Engineer: The target is integration host factor subunit alpha from Thermodesulfobacteriota: MAVTKDDIVARVHELGFSKKQAVDLVETLIEIMKSTLERGEDILISGFGKFCVKSKKPRRGRNPATGEDLMLRARRVITFKCSGKLRNKINAASPAPAVPAEADQSAMP

Our starting binder is an antibody Fv: VH: EVKLEESGGGLVQPGGSMKLSCAASGFTFSEQWMDWVRQSPEKGLEWVAEIKTKKNGYAIHYAESVKGRFTVSRDDSKSSVYLQMNSLRAEDTGIYYCSGNDFDYWGQGTLVTVSA VL: QVVLTQSPGIMSASPGEKVTITCSASSSIIAVYWFQQKPGTSPKLWIYSTSKLESGVPARFRGSGSGTSYSLTISRMEAEDAATYYCQQKNYDSSTFGGGTKLEIK

A model of the two together, with the target as the first chain:
């Protein structure tokens, strides 16, 4: 079960911000992150990780189901690189499935 | 139905004291922050104080204009919030509202007049 | 301490007219809340988190702004919109209201 924005808001509310203030704070943080990435700028959160914007050039590809040619359009993707502190914390908890050794791969929105 | 009812207002001389009460019903009072807000023709709406819940250690905050003179308290067993006002000044004159659930609920207000 | 300055203090508008009320903050804030008050009644939360309409608020109302500059807009004035409007901001340990804008119907 995934933690949601509403779950995060509830935790901020528990810290002594009103419910409406907690919404304002969490949504503003998210908007800062969105606008930063939209500008093509990275987000570094020390002890957590780095969100990077990468450009992908147009290129020719193939539909693996049909074998037909298709054109992959230029796009931007967001990647996340886990900090060493976060990686160590995750692996110290117990042998958890689904945490690959190369967890620095891109996270697509 | 949510209901907040303020009482205890009236005429008082400068330097005097007065205690306002607000009785609540129709919601789980012990889970809601409560605020006092006052209103005058000169200043409009002015926030006065907040009191949080047991989960927040009953934390209290005051507007600078009333700090040291006013004391907010609550009694969860009576679903009531109170405002003790001391060293009253002419500029404290106004309608005093209690408000809850992050300003979603308002009482009808009680008039406090501070005049010689 | 953040001071909120509303403008205008008083205004009139004809039915169907677009109305804009402003709220300026003395320093940058993250959100404002708007309250509507009619004579002889208590204030009502109208718009929260800058742009979110409270339940029951007509869609002709809009809140907007960021930083130090915020506004409440009515796309088409109705007679029932005549009221005094207050903006508010909240910090962790305090809150302030603007001085109010009295909106009258012509």
């Amino acid at each position: 079960m995934a933690v949601t924005k509403d779950d995060i808001v509830a935790r901020v509310h528990e810290l002594g911000f009103s419910k409406k203030q907690a919404v304002d704070l969490v949504e503003t943080l998210i908007e800062i992150m969105k606008s930063t990435l939209e500008r093509g700028e990275d987000i570094l959160i020390s002890g957590f990780g780095k969100f990077c914007v990468k450009s992908k050039k147009p290129r020719r590809g193939r539909n693996p189901a049909t074998g037909e040619d298709l054109m992959l359009r230029a796009r931007r993707v967001i990647t996340f690189k886990c900090s060493g502190k976060l990686r160590n914390k995750i692996n110290a908890a117990s042998p958890a499935p689904a945490v690959p050794a190369e967890a620095d791969q891109s996270a697509m929105p | 139905e949510v209901k907040l009812e303020e009482s205890g207002g009236g005429l008082v001389q400068p330097g005097g004291s007065m205690k306002l009460s607000c009785a609540a019903s129709g919601f789980t009072f012990s889970e809601q922050w409560m605020d006092w807000v006052r209103q005058s023709p000169e200043k409009g709406l002015e926030w006065v104080a907040e009191i949080k819940t047991k989960k927040n250690g009953y934390a209290i905050h005051y507007a600078e204009s009333v700090k040291g003179r006013f004391t907010v308290s609550r009694d969860d067993s009576k679903s009531s919030v109170y405002l003790q006002m001391n060293s009253l000044r002419a500029e404290d004159t106004g309608i005093y509202y209690c408000s809850g659930n992050d300003f979603d609920y308002w009482g009808q207000g009680t008039l406090v007049t501070v005049s010689a | 301490q953040v001071v909120l300055t509303q403008s205008p203090g008083i205004m009139s508008a004809s039915p169907g007219e677009k109305v804009t009320i402003t709220c300026s903050a003395s320093s940058s804030i993250i959100a404002v809340y708007w309250f509507q008050q009619k004579p002889g009644t208590s204030p009502k939360l109208w718009i929260y988190s800058t742009s979110k309409l409270e339940s029951g608020v007509p869609a002709r109302f809009r809140g907007s702004g960021s930083g130090t500059s915020y506004s409440l807009t009515i796309s088409r004035m109705e007679a029932e919109d005549a009221a005094t409007y207050y903006c508010q901001q909240k910090n962790y340990d305090s809150s302030t209201f603007g001085g109010g804008t009295k909106l009258e119907i012509k």

How does it sit?

Analyst: Every structure and outcome here is a computed view of the interface, with no lab measurement behind it. Numbering is sequential along each chain; H: and L: mark the binder's heavy and light chains, and unprefixed residues are the target's.

The Fv covers a loop, Gly16 to Ser18, and the helix after it. H:Trp33, H:Lys52 and L:Tyr92 meet the loop, H:Asp102 and H:Asp104 hold Lys20, and the light chain follows the helix past Gln21 and Asp24 to Glu27.

Engineer: Take L:Y33H with L:Y92L. L:Tyr33 rests on Lys20 and hydrogen-bonds to Asp24, while L:Tyr92 bonds to the Leu15 backbone and covers Gly16 and Phe17. Should this mutant bind worse than the parent sequence, our best so far?

Analyst: Yes, it is predicted to bind worse. Histidine keeps only Lys20, and leucine only Phe17. Both hydrogen bonds disappear, probably because the shorter side chains cannot reach as a tyrosine hydroxyl does.

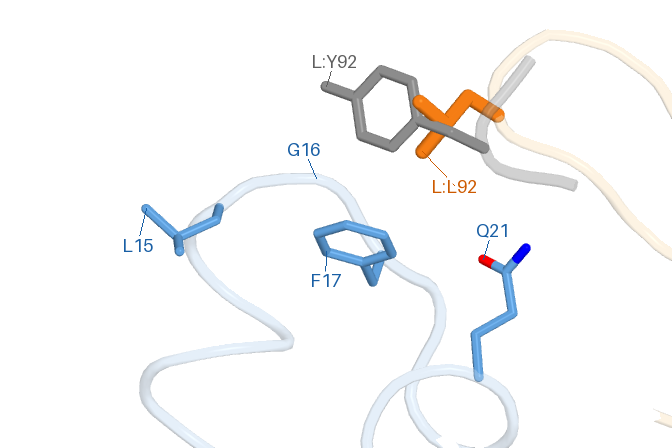
L:Y92L near Leu15, Gly16 and Phe17, with the old side chain gray, the new one orange and target residues blue. The close-ups each come from a single predicted structure, whose polar contacts are dashed; the text follows the consensus of the predictions, so the two can differ.

Engineer: H:D104G comes with L:Y48I. H:Asp104 forms a salt bridge with Lys20, and the framework residue L:Tyr48 has no steady contact. Is this a predicted improvement?

Analyst: No, a large step backward, with no reliable placement on the target. Losing the charge opposite Lys20 is a plausible cause, though either change could contribute.

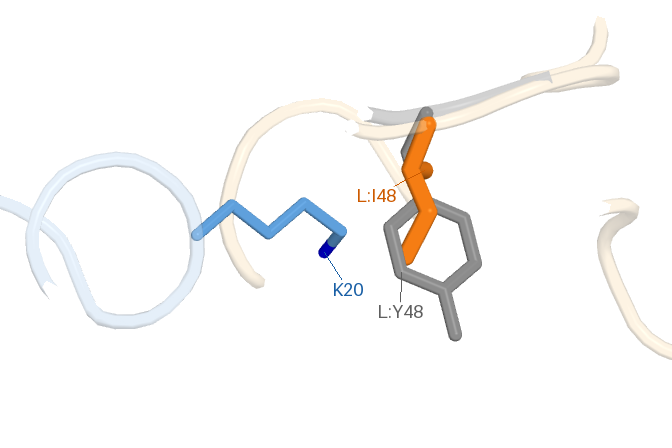
L:Y48I beside Lys20, laid onto the parent's pose.

Engineer: H:Trp33, in CDR-H1, lies against Gly16, Phe17 and Ser18. Does H:W33F weaken binding?

Analyst: No, predicted binding is stronger. Phenylalanine keeps all three and adds His13, so the smaller ring may fit the loop more snugly. This becomes the parent sequence.

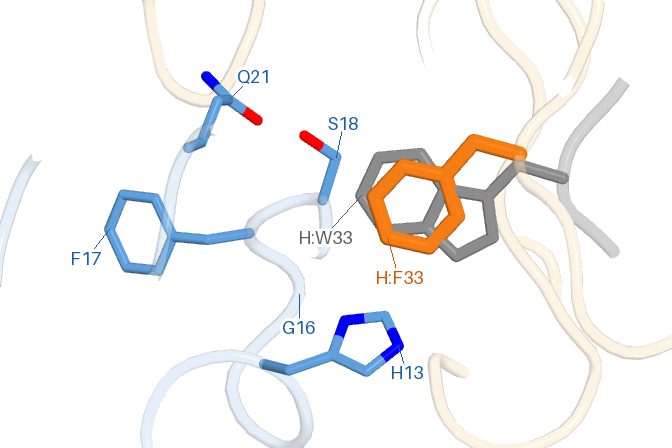
H:W33F with His13, Gly16, Phe17 and Ser18.

Engineer: Next door, H:Gln32 has no lasting contact with the target. Is H:Q32E a poorer binder?

Analyst: No, it is predicted to be about equivalent. Glutamate finds no partner either, so the charge probably matters little here. The parent sequence stays.

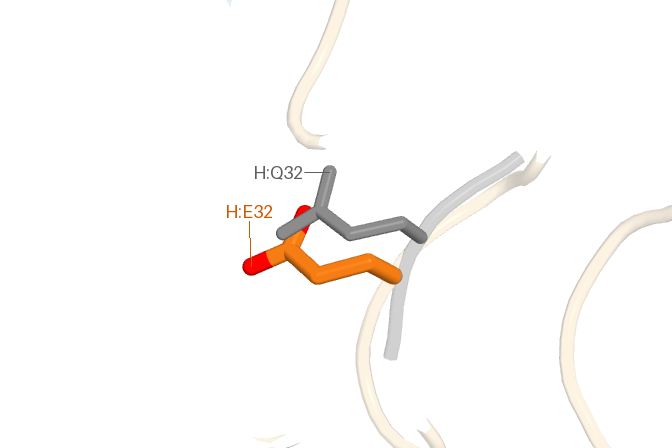
H:Q32E, with no target residue close enough to draw.

Engineer: H:Phe33 spans His13 and the loop, and H:Lys52 touches Gly16 and bonds to its backbone. With H:F33N and H:K52Y, would binding remain the same?

Analyst: No, it is expected to fall sharply, and the pose becomes uncertain. Removing both a flat packing surface and the lysine's amino group may leave the loop poorly held.

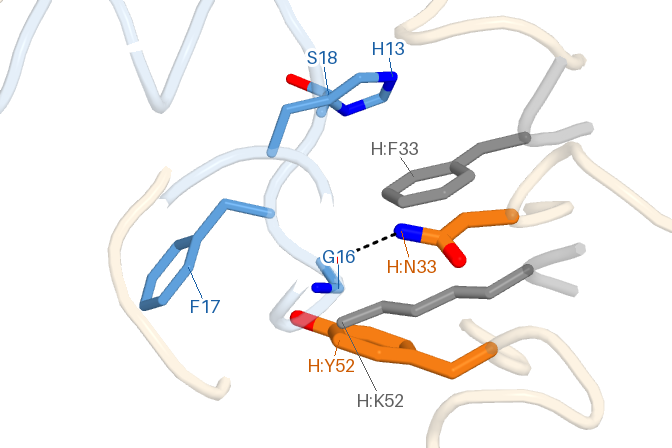
H:F33N and H:K52Y near His13, Gly16, Phe17 and Ser18.

Engineer: H:F33L replaces that same ring, alongside L:N91P, where the asparagine makes a backbone hydrogen bond to Gln21. Should this mutant bind worse?

Analyst: Yes, the prediction is worse than the parent sequence. Proline preserves the Gln21 bond, but leucine touches only Ser18, and a backbone bond between H:Asn101 and Lys20 is lost. Reduced loop coverage looks the likelier cause.

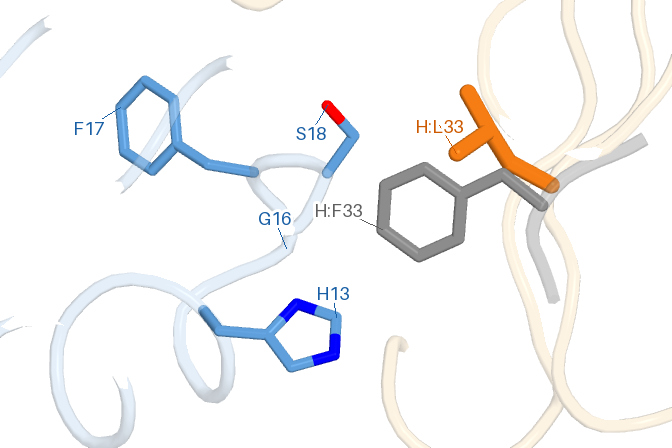
H:F33L with His13, Gly16, Phe17 and Ser18.

Engineer: H:Asp102, in CDR-H3, hydrogen-bonds to Ser18 and the Lys20 backbone, and leans on Lys20. Is H:D102N a predicted improvement?

Analyst: No, it is far worse, with no dependable pose. Asparagine is nearly the same size but neutral. The carboxylate probably matters because this is the start of a helix, where exposed backbone NH groups and nearby lysines favor negative charge.

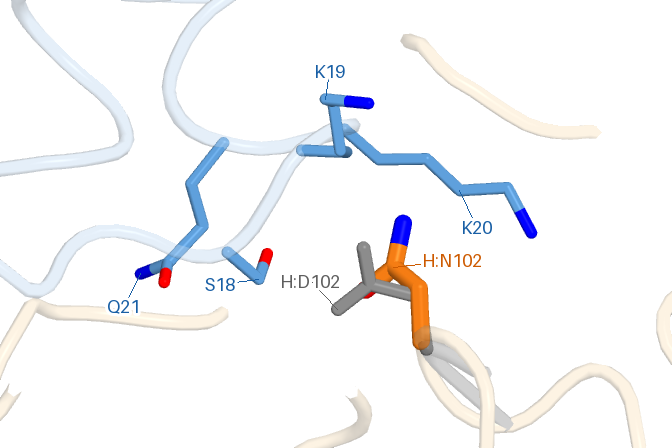
H:D102N near Ser18, Lys19 and Lys20, laid onto the parent's pose.

Engineer: H:Gly57, in CDR-H2, makes no steady contact. Does H:G57N weaken binding?

Analyst: No, predicted binding is essentially unchanged. Asparagine also appears to stay clear of the target, and we keep the parent sequence.

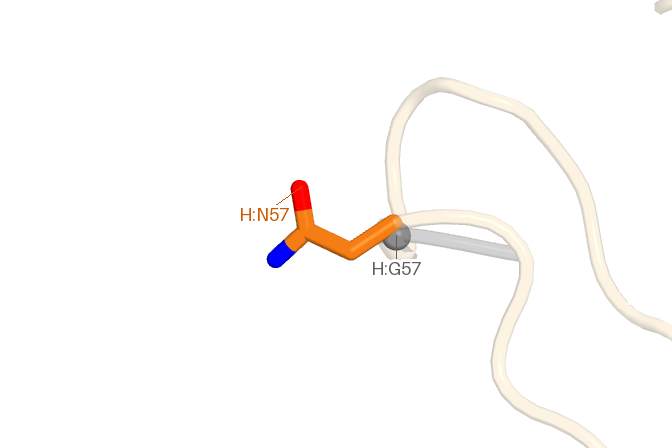
H:G57N, with no target residue within drawing range.

Engineer: H:K52W and L:Y33N replace the lysine bonded to Gly16 and the tyrosine spanning Lys20 and Asp24. Is this mutant a poorer binder?

Analyst: Yes, much poorer in the prediction, with no convincing placement. Tryptophan may crowd the loop, and asparagine may be too short to span the helix, but their effects cannot be separated.

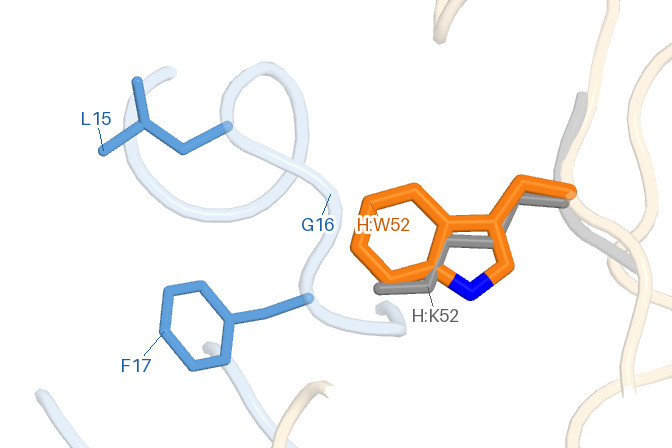
H:K52W near Leu15, Gly16 and Phe17, laid onto the parent's pose.

Engineer: Suppose H:K52L and L:N91L, at the Gly16 and Gln21 contacts, were the only differences. Would binding remain the same?

Analyst: No, it is predicted to drop steeply, and the Fv finds no clear position. Leucine's side chain cannot donate a hydrogen bond to Gly16. Every mutant lacking H:Lys52 fares badly, which suggests it matters, although each carries a second change.

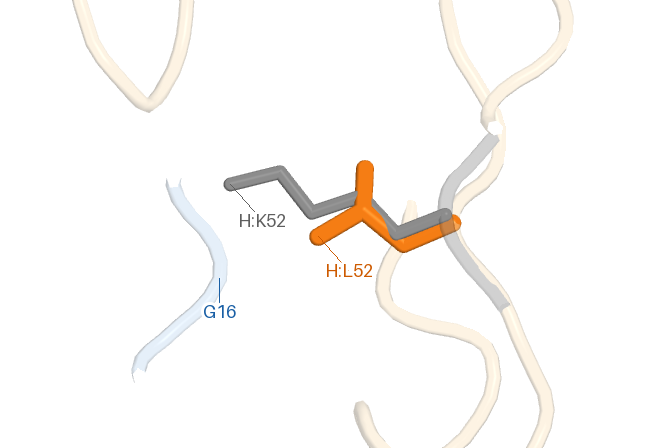
H:K52L beside Gly16, laid onto the parent's pose.

Engineer: The light chain's own L:Lys52 pairs with Glu27, and L:Tyr92 holds Leu15 through Phe17. Should L:K52R with L:Y92P bind worse?

Analyst: Yes, worse is the prediction. Arginine maintains the salt bridge, while proline reaches only Phe17. The lost Leu15 bond and Gly16 packing are the likelier explanation.

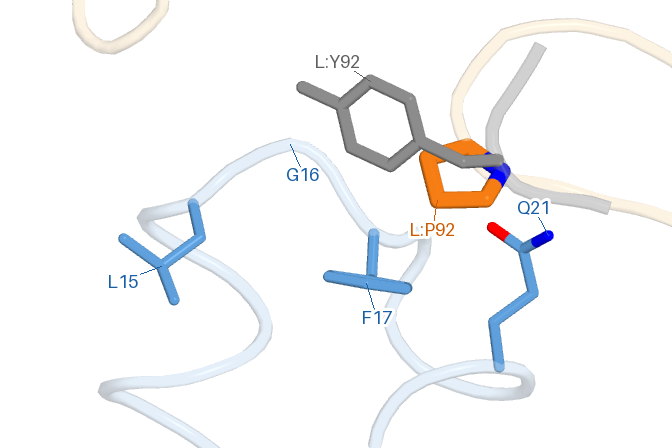
L:Y92P with Leu15, Gly16 and Phe17.

Engineer: L:Y92F alters that tyrosine too, together with L:I30Y, where isoleucine nestles against Asp24, Leu25 and Thr28. Is this a predicted improvement?

Analyst: No, a step backward. Phenylalanine packs against Leu15, Gly16 and Phe17 but lacks the hydroxyl for the backbone bond. L:Tyr30 only grazes Asp24, which loses its contact with L:Ala31 and its bond to L:Tyr33. The H:Asn101 bond to Lys20 also goes. The bulkier residue may be pushing the light chain off the helix.

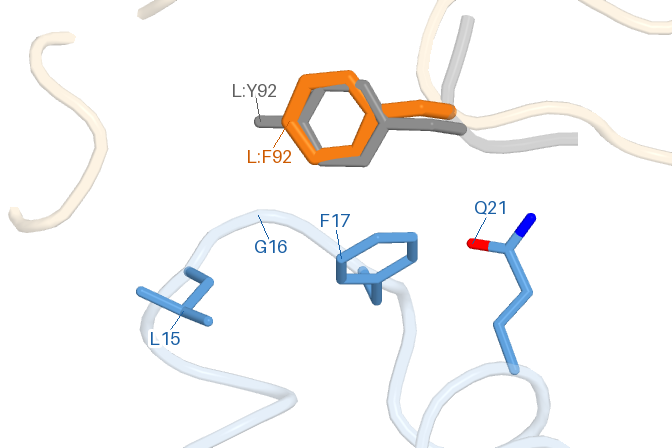
L:Y92F with Leu15, Gly16 and Phe17.

Engineer: L:Asn91, in CDR-L3, has its backbone bond to Gln21. Does L:N91D weaken binding?

Analyst: No, computed binding is about the same. The bond persists, presumably because it does not need a particular side chain. The parent sequence stays.

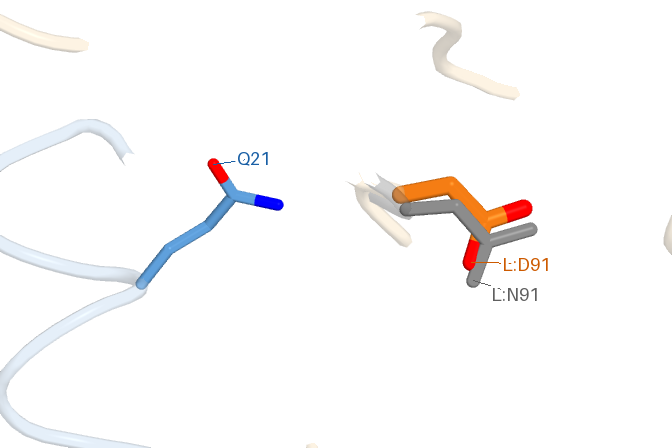
L:N91D beside Gln21.

Engineer: Now H:F33L alone, replacing the ring against His13 and the loop. Is it a poorer binder?

Analyst: Yes, it is predicted to be poorer. Leucine again touches only Ser18. H:Asn56 gains packing on Gly16 and H:Asp102 on Ser18, but H:Asn101 and H:Asp102 lose their backbone bonds with Lys20. This change suffices to hurt without L:N91P, suggesting that the loop needs a flat ring as well as hydrophobicity.

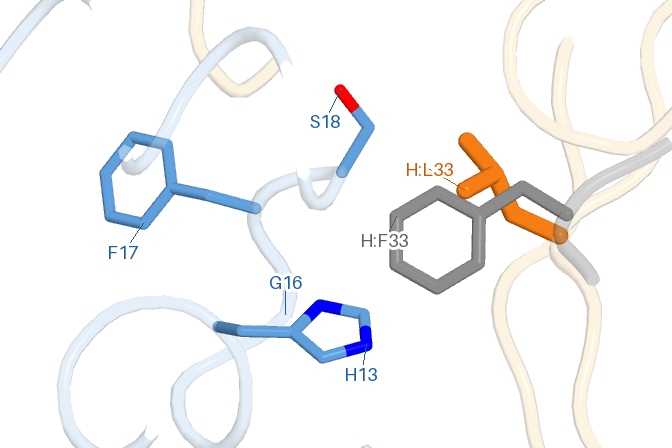
H:F33L alone, near His13, Gly16, Phe17 and Ser18.

Engineer: L:Ser49, in CDR-L2, hydrogen-bonds to Asp24. With only L:S49K, would binding remain the same?

Analyst: No, it is expected to decrease. The lysine brushes Asp24 without that bond and pairs with Glu27, but L:Lys52 loses its own bridge there. The contacts of L:Ala31 with Asp24 and H:Asn101 with Lys20 also vanish. It seems to trade one salt bridge for another while disturbing a close fit.

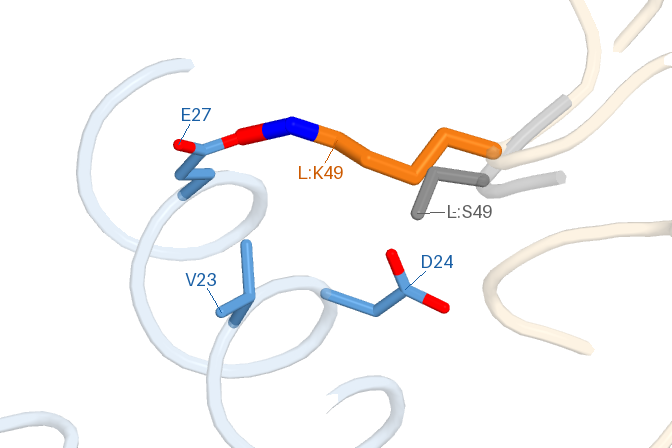
L:S49K with Val23, Asp24 and Glu27.

Engineer: In the present parent sequence, L:Tyr48 touches Lys20 and L:Lys90 touches Gln21. Should L:Y48W with L:K90R bind worse?

Analyst: No, it is predicted to bind better. Tryptophan covers Lys20 and Val23, while arginine keeps Gln21 and adds a hydrogen bond to Ser18. L:Tyr33 gains packing on Asp24 and L:Leu45 on Lys20, though the H:Asn101 bond is lost. The broader ring and the guanidinium group may both help, but neither is tested alone. Both carry forward into the new parent sequence.

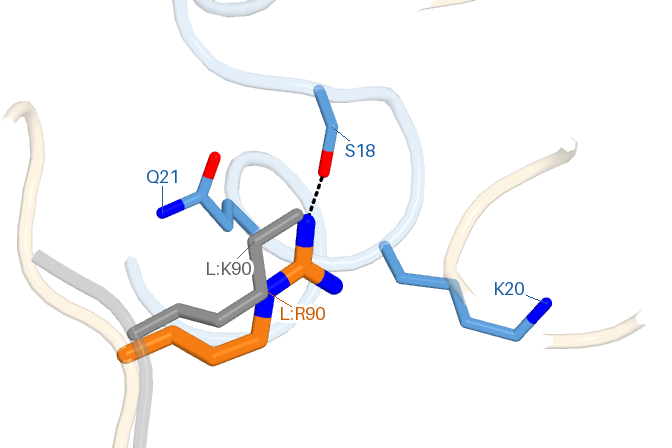
L:K90R with Ser18, Lys20 and Gln21.

Engineer: H:Asp102 now bonds to Ser18 and the backbones of Lys19 and Lys20, while L:Lys52 still pairs with Glu27. Is H:D102P with L:K52M a predicted improvement?

Analyst: No, a major setback, leaving no trustworthy pose. Neither replacement has the charge of the residue it displaces. Given H:D102N, losing the aspartate could be enough to explain it.

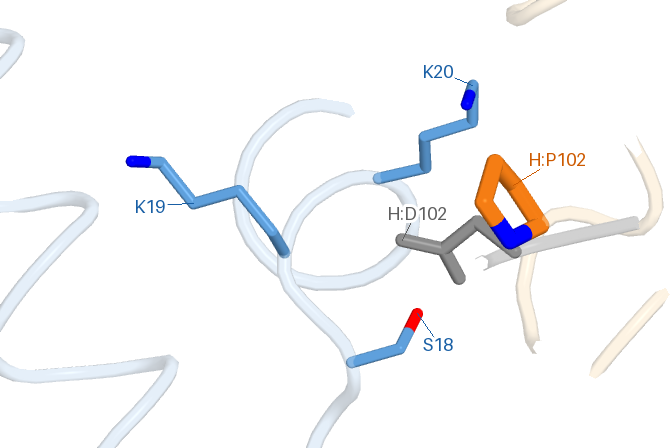
H:D102P near Ser18, Lys19 and Lys20, laid onto the parent's pose.

Engineer: Which design comes out best?

Analyst: The one carrying H:W33F, L:Y48W and L:K90R: VH: EVKLEESGGGLVQPGGSMKLSCAASGFTFSEQFMDWVRQSPEKGLEWVAEIKTKKNGYAIHYAESVKGRFTVSRDDSKSSVYLQMNSLRAEDTGIYYCSGNDFDYWGQGTLVTVSA VL: QVVLTQSPGIMSASPGEKVTITCSASSSIIAVYWFQQKPGTSPKLWIWSTSKLESGVPARFRGSGSGTSYSLTISRMEAEDAATYYCQQRNYDSSTFGGGTKLEIK

It is predicted to bind far better than the start, with moderate confidence in the interface. H:Phe33 still covers the loop, though its His13 contact is no longer seen.

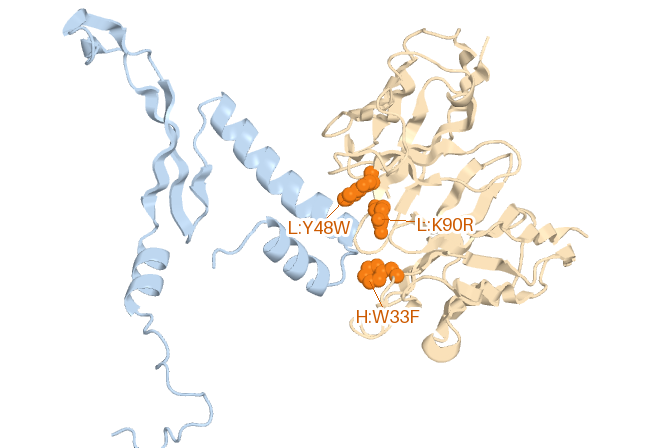
The final complex, target pale blue and binder pale orange, with side chains that differ from the start as orange spheres.

Engineer: What does this target want from a binder?

Analyst: At the loop, the predictions favor a compact aromatic ring at H:33, with H:Lys52 and L:Tyr92 donating hydrogen bonds to the target's backbone. At the start of the helix they favor negative charge, most clearly H:Asp102 and probably H:Asp104, plus the combination of L:Trp48 over Lys20 and Val23 with L:Arg90 reaching Ser18. Around Asp24 they favor the close fit of L:Ile30, L:Tyr33 and L:Ser49, with a positive side chain at L:52 facing Glu27.

They argue against neutralizing H:Asp102, removing the ring at H:33 or putting lysine at L:49. From paired changes, they more tentatively disfavor bulk at L:30 and loss of the tyrosine hydroxyls at L:33 and L:92. H:32, H:57 and L:91 tolerate the single polar changes tried, without a predicted gain.